# Substitutions in a minibinder against the ribonuclease P protein component

The target was the ribonuclease P protein component from Alphaproteobacteria.

Target sequence: MKLPTIKKRKDFVLSNKFGYKIFNKNFILQKYNQNEQKEPSLKFGFTATKRIGNAVHRNRAKRRMRALISLFLKENRLLFDHTSSYVLVAKKSLVKASFFDLKTEMKECLNKS

Starting binder sequence: DDKYWVEMFLNKKDGGLSDANLYRKDKNGEVYYTYLTEDDVKTLKAFAKKDGLYDAFIEAVKNKDDEKLAEIVVELIKRNPEFSDLEEFIPV

Computed backbone of the complex, before any changes:
Amino acid sequence: MKLPTIKKRKDFVLSNKFGYKIFNKNFILQKYNQNEQKEPSLKFGFTATKRIGNAVHRNRAKRRMRALISLFLKENRLLFDHTSSYVLVAKKSLVKASFFDLKTEMKECLNKS
Amino acid sequence: DDKYWVEMFLNKKDGGLSDANLYRKDKNGEVYYTYLTEDDVKTLKAFAKKDGLYDAFIEAVKNKDDEKLAEIVVELIKRNPEFSDLEEFIPV
Repeated sequence: MKLPTIKKRKDFVLSNKFGYKIFNKNFILQKYNQNEQKEPSLKFGFTATKRIGNAVHRNRAKRRMRALISLFLKENRLLFDHTSSYVLVAKKSLVKASFFDLKTEMKECLNKS
Repeated sequence: DDKYWVEMFLNKKDGGLSDANLYRKDKNGEVYYTYLTEDDVKTLKAFAKKDGLYDAFIEAVKNKDDEKLAEIVVELIKRNPEFSDLEEFIPV
């Protein structure tokens, strides 16, 4: 089951510059309203910089965030604005954090967004 | 005793493994999964080469042996705990 994903690097840059940001212990959520686009749709981006560690650590960070988004999208689609894109930016701490704590943190974050 | 199997997504050009879902069924019959991207598969292949499991990995893919491939992937995760842990599985 694959999430709808952001395809262009430019869209990651736009979310970083202009997205509404929520800062959490283990990650940053960037929500970017696409209402000026012809057909806005729910899309997700996952980033993990080289500061997190090697490719294994970066891919784990992305996999953990993808799993959480998939969980909450299935559980309650109304947590998401279906005309916005969401970029999840992993902090270094995310790689080793308890998955239970990440789940709690992500749910609280999505409720604020 | 948990049961594991893989849902393989194969590359059309060469029949190699592209990406996958790894499923786990617990003793209560509840099913969970984790998605393995193309990059995750590349990492697992690198671990399989390091850990002496690469030929078995490729043979399991060639034979479409979902349970044998899952056995190999679970073993690779156990040997390389920085890759993942089992709490990251989410309900189907």

All structures and outcomes here are model predictions, and experiments might show something different.

1. The first design changed binder glutamate 87 to tyrosine and glutamate 88 to serine, both in a loop. Glu87 had rested against target Phe99 and hydrogen-bonded to its backbone, while Glu88 had formed salt bridges with target Arg60 and Arg64. The design ranked far worse than the starting sequence. No reliable binding pose emerged, possibly because two negative charges had been removed beside an arginine-rich surface.

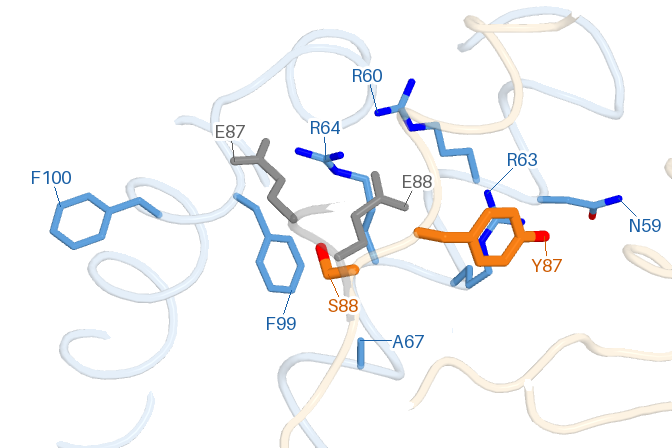
Glutamate 87 to tyrosine and glutamate 88 to serine, overlaid on the earlier pose near target Arg60, Arg64 and Phe99, with old side chains gray, new ones orange and target residues blue. Each close-up shows one of several predicted models, with close polar atoms joined by dashes; the text goes by what most predictions agree on, which may be fewer bonds.

2. Leucine 36, in the binder's third strand and without a stable target contact, was changed to phenylalanine. This ranked better and became the parent sequence. Phe36 lay against target Arg63, probably because a flat ring suits an arginine side chain. Binder Phe83 also gained contact with target Val56, although contacts with target Lys2 and the hydrogen bond to Phe99 were lost.

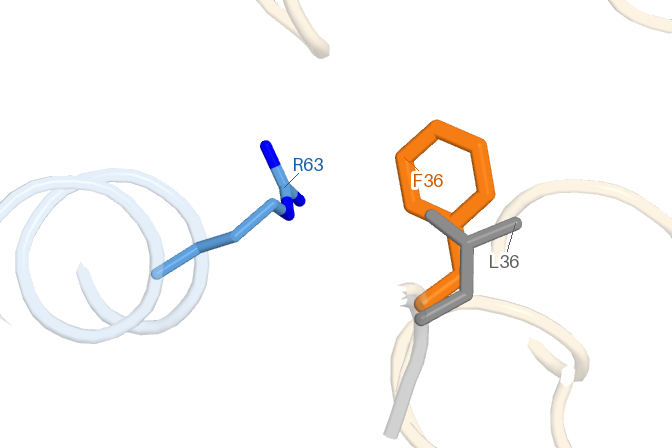
Leucine 36 to phenylalanine, beside target Arg63.

3. Tyrosine 35 to aspartate, in the third strand, was paired with phenylalanine 89 to isoleucine, in the loop. Tyr35 had only grazed target Lys2 and Arg63, as Phe89 had target Phe99. The pair ranked far worse than the parent sequence. Asp35 formed a salt bridge with target Arg66, and Ile89 made no lasting contact. These contacts did not explain the drop, though either lost ring may have supported the binder's own fold.

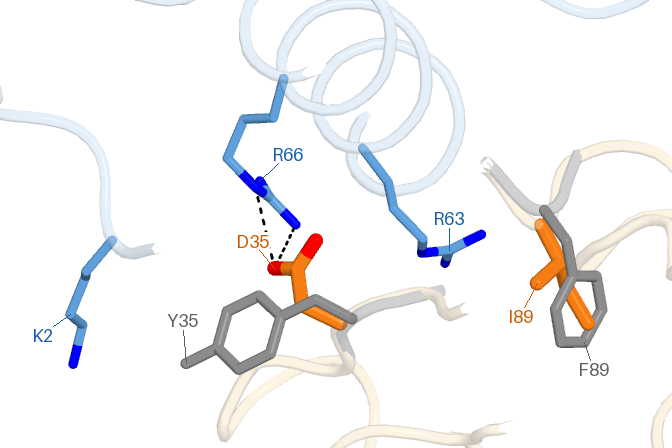
Tyrosine 35 to aspartate and phenylalanine 89 to isoleucine, with target Lys2, Arg63 and Arg66.

4. Two loop substitutions came next, serine 84 to leucine and glutamate 88 to aspartate. Ser84 had brushed target Arg60 and Arg63, while Glu88 had paired with target Arg60 and Arg64 and leaned on Phe99. The result ranked better, and both substitutions were carried forward. Leu84 stayed peripheral, Asp88 kept both salt bridges, and binder Phe9, Asp19 and Tyr35 engaged target Lys2. Binder Pro81 lost a backbone hydrogen bond to target Arg60, and Phe83 left target Val56. The shorter acid may have reseated the binder, but neither substitution was tested alone.

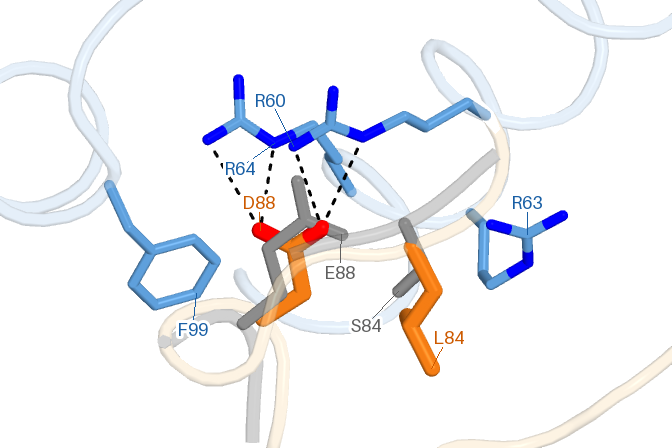
Serine 84 to leucine and glutamate 88 to aspartate, with target Arg60, Arg63, Arg64 and Phe99.

5. This design changed aspartate 19 to tyrosine and glutamate 82 to methionine. Asp19, in the second strand, had formed a salt bridge with target Lys2, and loop residue Glu82 had lightly touched target Val56, His57 and Arg60. It ranked worse. Met82 reached target His57 and Lys96 and made a backbone hydrogen bond to Arg60, and binder Asp40 gained a salt bridge with target Arg66. However, Lys2 lost both its salt bridge and its contact with binder Phe9, which may have outweighed those gains.

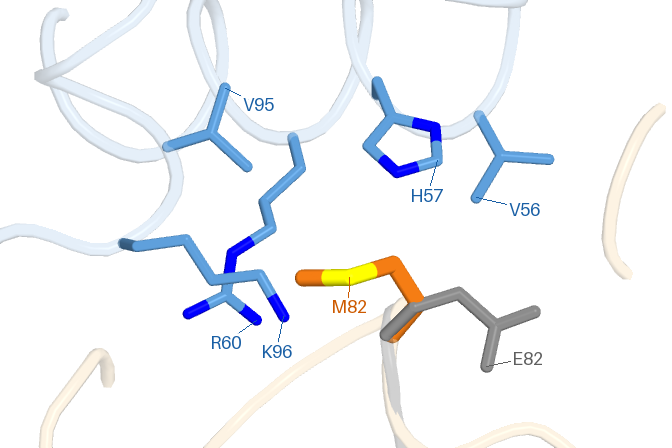
Glutamate 82 to methionine, near target Val56, His57, Arg60 and Lys96.

6. In the loop, aspartate 85 was changed to asparagine and glutamate 87 to aspartate. Asp85 had made only marginal contact with target Arg60, whereas Glu87 had held a salt bridge to target Arg64 along with its Phe99 contacts. The ranking was essentially unchanged, and the parent sequence was retained. Both new residues reproduced the old contacts, suggesting that the charge at 85 was dispensable and that a shorter acid could serve at 87.

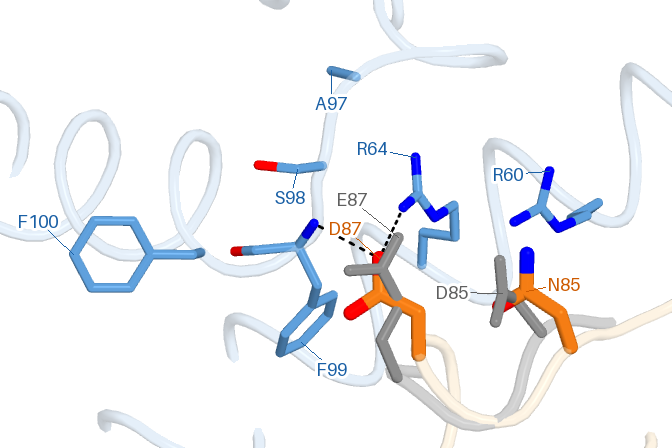
Aspartate 85 to asparagine and glutamate 87 to aspartate, with target Arg60, Arg64 and Phe99.

7. Aspartate 40 to glutamate was combined with glutamate 87 to glutamine. Asp40, in the binder's first helix, had formed a salt bridge with target Arg63, and Glu87 had engaged target Arg64 and Phe99. This combination ranked far worse and could not be placed on the target with confidence. The extra length at 40, the missing charge at 87, or both may have disrupted pairing with the arginines.

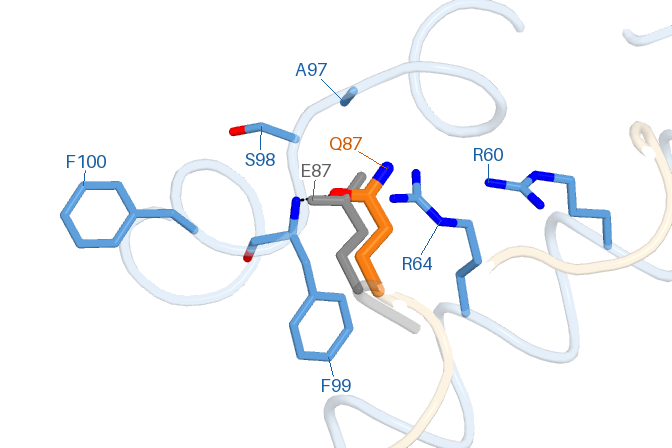
Glutamate 87 to glutamine, near target Arg60, Arg64 and Phe99.

8. Binder tyrosine 35, which had been resting against target Lys2, was changed to arginine. The design ranked worse than the parent sequence. Arg35 still touched Lys2, but brought two positive charges close together, and their repulsion was a likely cause. Binder Phe9 also lost contact with Lys2, as did binder Pro91 with target Leu71.

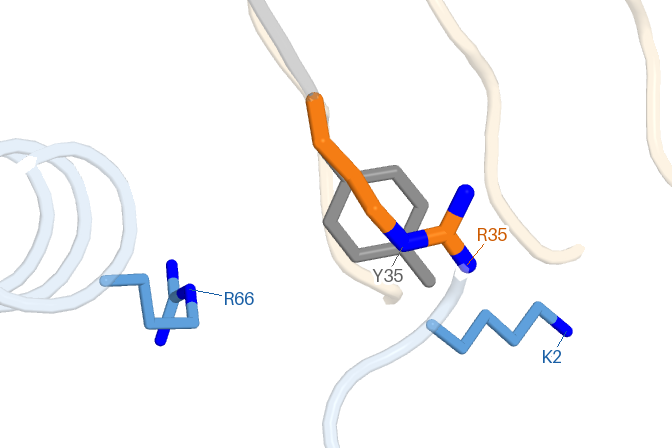
Tyrosine 35 to arginine, with target Lys2 and Arg66.

9. Aspartate 19 to tyrosine was then made alone, at the strand position that had paired with target Lys2. It ranked worse. Tyr19 scarcely reached the lysine, and binder Phe9 again lost its contact there. A neutral ring apparently could not replace the charge pair, which could also account for design 5.

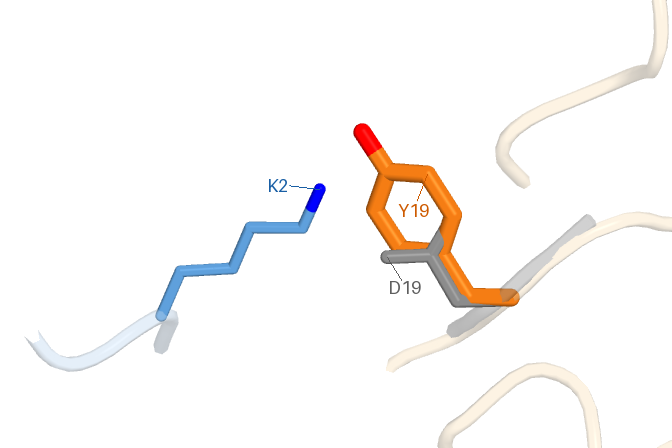
Aspartate 19 to tyrosine, beside target Lys2.

10. Isoleucine 90 to asparagine altered a loop residue that had nestled against target Ala67 and Phe99. The resulting design ranked far worse. Asn90 hydrogen-bonded to the backbone of Ala67, and binder Thr37 gained contact with target Arg66. Neither seemed to compensate for losing a hydrophobic side chain on this nonpolar patch.

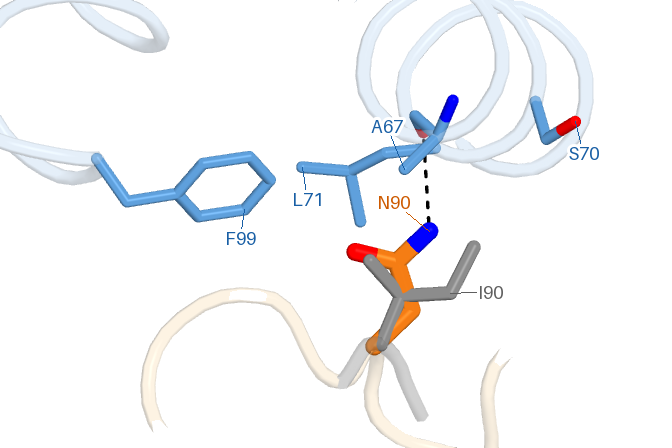
Isoleucine 90 to asparagine, among target Ala67, Ser70, Leu71 and Phe99.

11. In the first helix, phenylalanine 47, which had packed against target Val56, was changed to tyrosine. This ranked worse. Tyr47 kept only a glancing contact with the valine, perhaps because its added hydroxyl was poorly suited to nonpolar surroundings and shifted the ring.

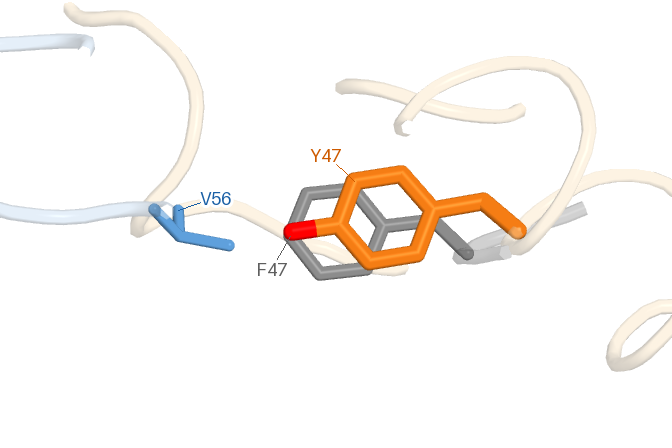
Phenylalanine 47 to tyrosine, beside target Val56.

12. Aspartate 40, the helical salt-bridge partner of target Arg63, was changed to proline. The design ranked far worse, with no dependable pose. Proline carries no charge and lacks a backbone amide hydrogen, so it may have disturbed the helix as well as removing the salt bridge.

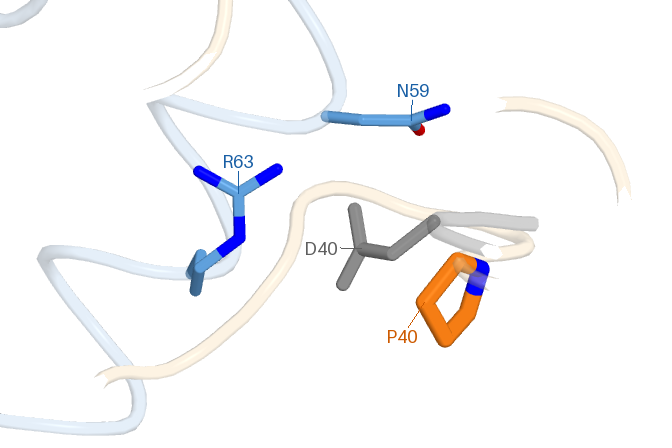
Aspartate 40 to proline, overlaid on the earlier pose near target Asn59 and Arg63.

13. Tyrosine 35 to tryptophan was made together with glutamate 87 to arginine. Tyr35 had contacted target Lys2, and Glu87 target Arg64 and Phe99. Against the parent sequence this ranked far worse, and the binder's placement was uncertain. Reversing the charge beside Arg64 plausibly caused repulsion, although the bulkier ring at 35 could have contributed.

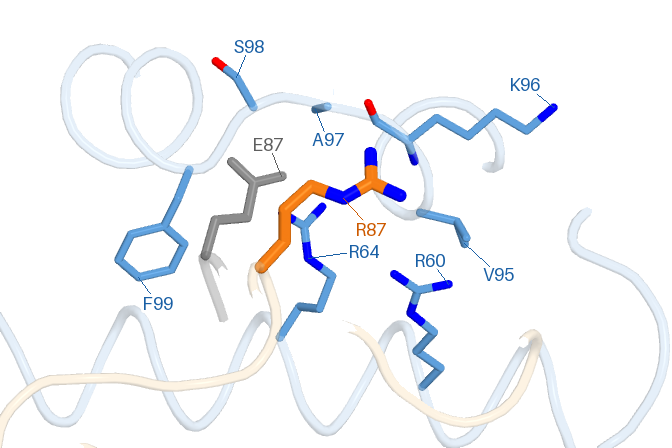
Glutamate 87 to arginine, near target Arg60, Arg64 and Phe99.

14. The next design changed phenylalanine 9 to tryptophan and isoleucine 90 to lysine. Phe9, in the first strand, had lain against target Lys2, and Ile90 against target Ala67 and Phe99. It ranked far worse and yielded no convincing arrangement of the complex. A penalty for placing a charge on the nonpolar patch would agree with design 10, but the tryptophan's effect was not separated.

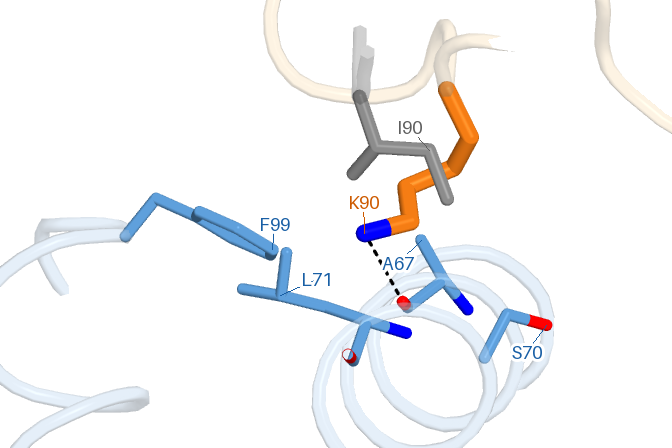
Isoleucine 90 to lysine, among target Ala67, Ser70, Leu71 and Phe99.

15. Two loop acids were exchanged, glutamate 82 to aspartate and aspartate 88 to glutamate. Glu82 had skimmed target Val56, His57 and Arg60, while Asp88 had bridged to target Arg60 and Arg64. The exchange ranked worse. Asp82 gained a salt bridge with target Lys96 and a backbone hydrogen bond to Arg60, and Glu88 additionally reached target Arg63 and Phe99. Binder Glu87, however, lost its salt bridge to Arg64, and binder Phe9 left target Lys2. Together with design 4, this hinted that the shorter acid suited position 88.

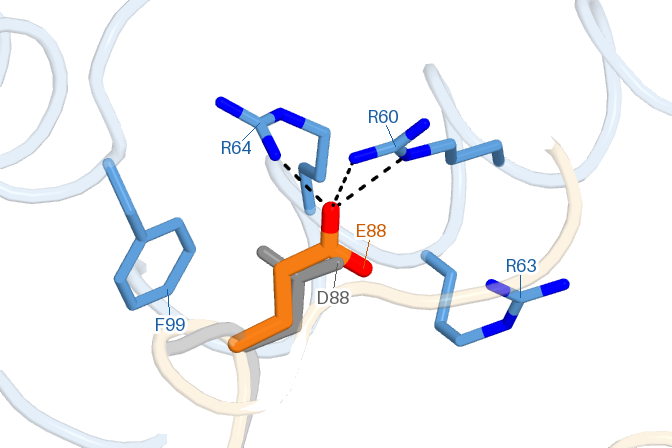
Aspartate 88 to glutamate, with target Arg60, Arg63, Arg64 and Phe99.

16. Asparagine 11 to serine, in a loop, accompanied threonine 43 to aspartate, in the first helix. Asn11 had made no consistent target contact, and Thr43 had only just reached target Val56 and Asn59. The design ranked better, and both substitutions were kept. Asp43 sat against Val56 and hydrogen-bonded to Asn59, while binder Thr37 gained contact with target Arg66. Ser11 still had no stable partner, making Asp43 the likelier contributor, though it was not tested alone.

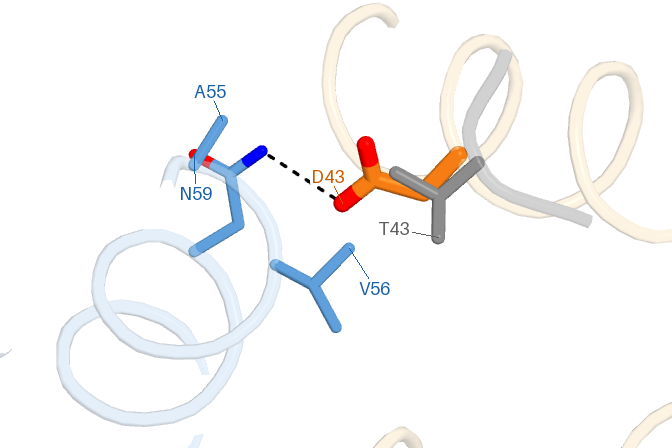
Threonine 43 to aspartate, near target Ala55, Val56 and Asn59.

Design 16 was the best overall, ranking far better than the starting sequence with a confidently predicted interface. It carried Phe36 from design 2, Leu84 and Asp88 from design 4, and its own Ser11 and Asp43.

Final binder sequence: DDKYWVEMFLSKKDGGLSDANLYRKDKNGEVYYTYFTEDDVKDLKAFAKKDGLYDAFIEAVKNKDDEKLAEIVVELIKRNPEFLDLEDFIPV

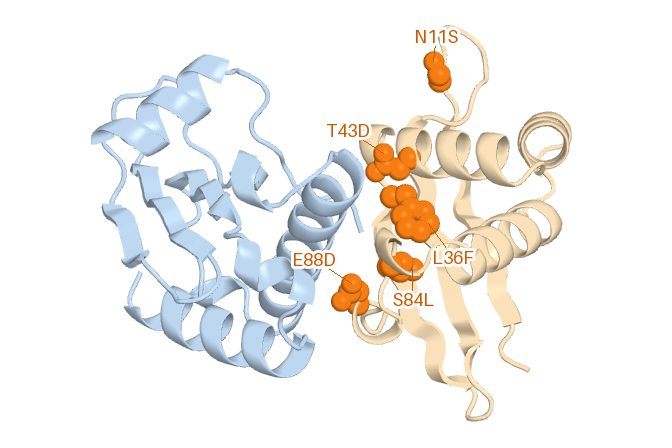
The whole final complex, with the target pale blue, the binder pale orange and the side chains that differ from the start as orange spheres.

Against this target, the predictions favored acids and aromatic rings around the basic side chains. Target Arg63 was met by binder Asp40, Phe36 and Phe83, target Lys2 by binder Asp19, Phe9 and Tyr35, and target Arg64 by binder Asp88. Either acid appeared to serve at binder position 87, which hydrogen-bonded to the backbone of target Phe99, and binder Asp43 supplied a hydrogen bond to target Asn59. The nonpolar patches favored hydrophobic partners, with binder Phe47 on target Val56, binder Ile90 on target Ala67 and Phe99, and binder Pro91 on target Leu71.

The predictions disfavored tyrosine at binder positions 19 and 47, arginine at 35, proline at 40 and a polar side chain at 90. Removing the negative charge at 87 or 88 also looked unfavorable, though that evidence came only from paired substitutions. Extra salt bridges or hydrogen bonds did not by themselves improve predicted binding, particularly when established charge pairs or hydrophobic contacts were lost in exchange.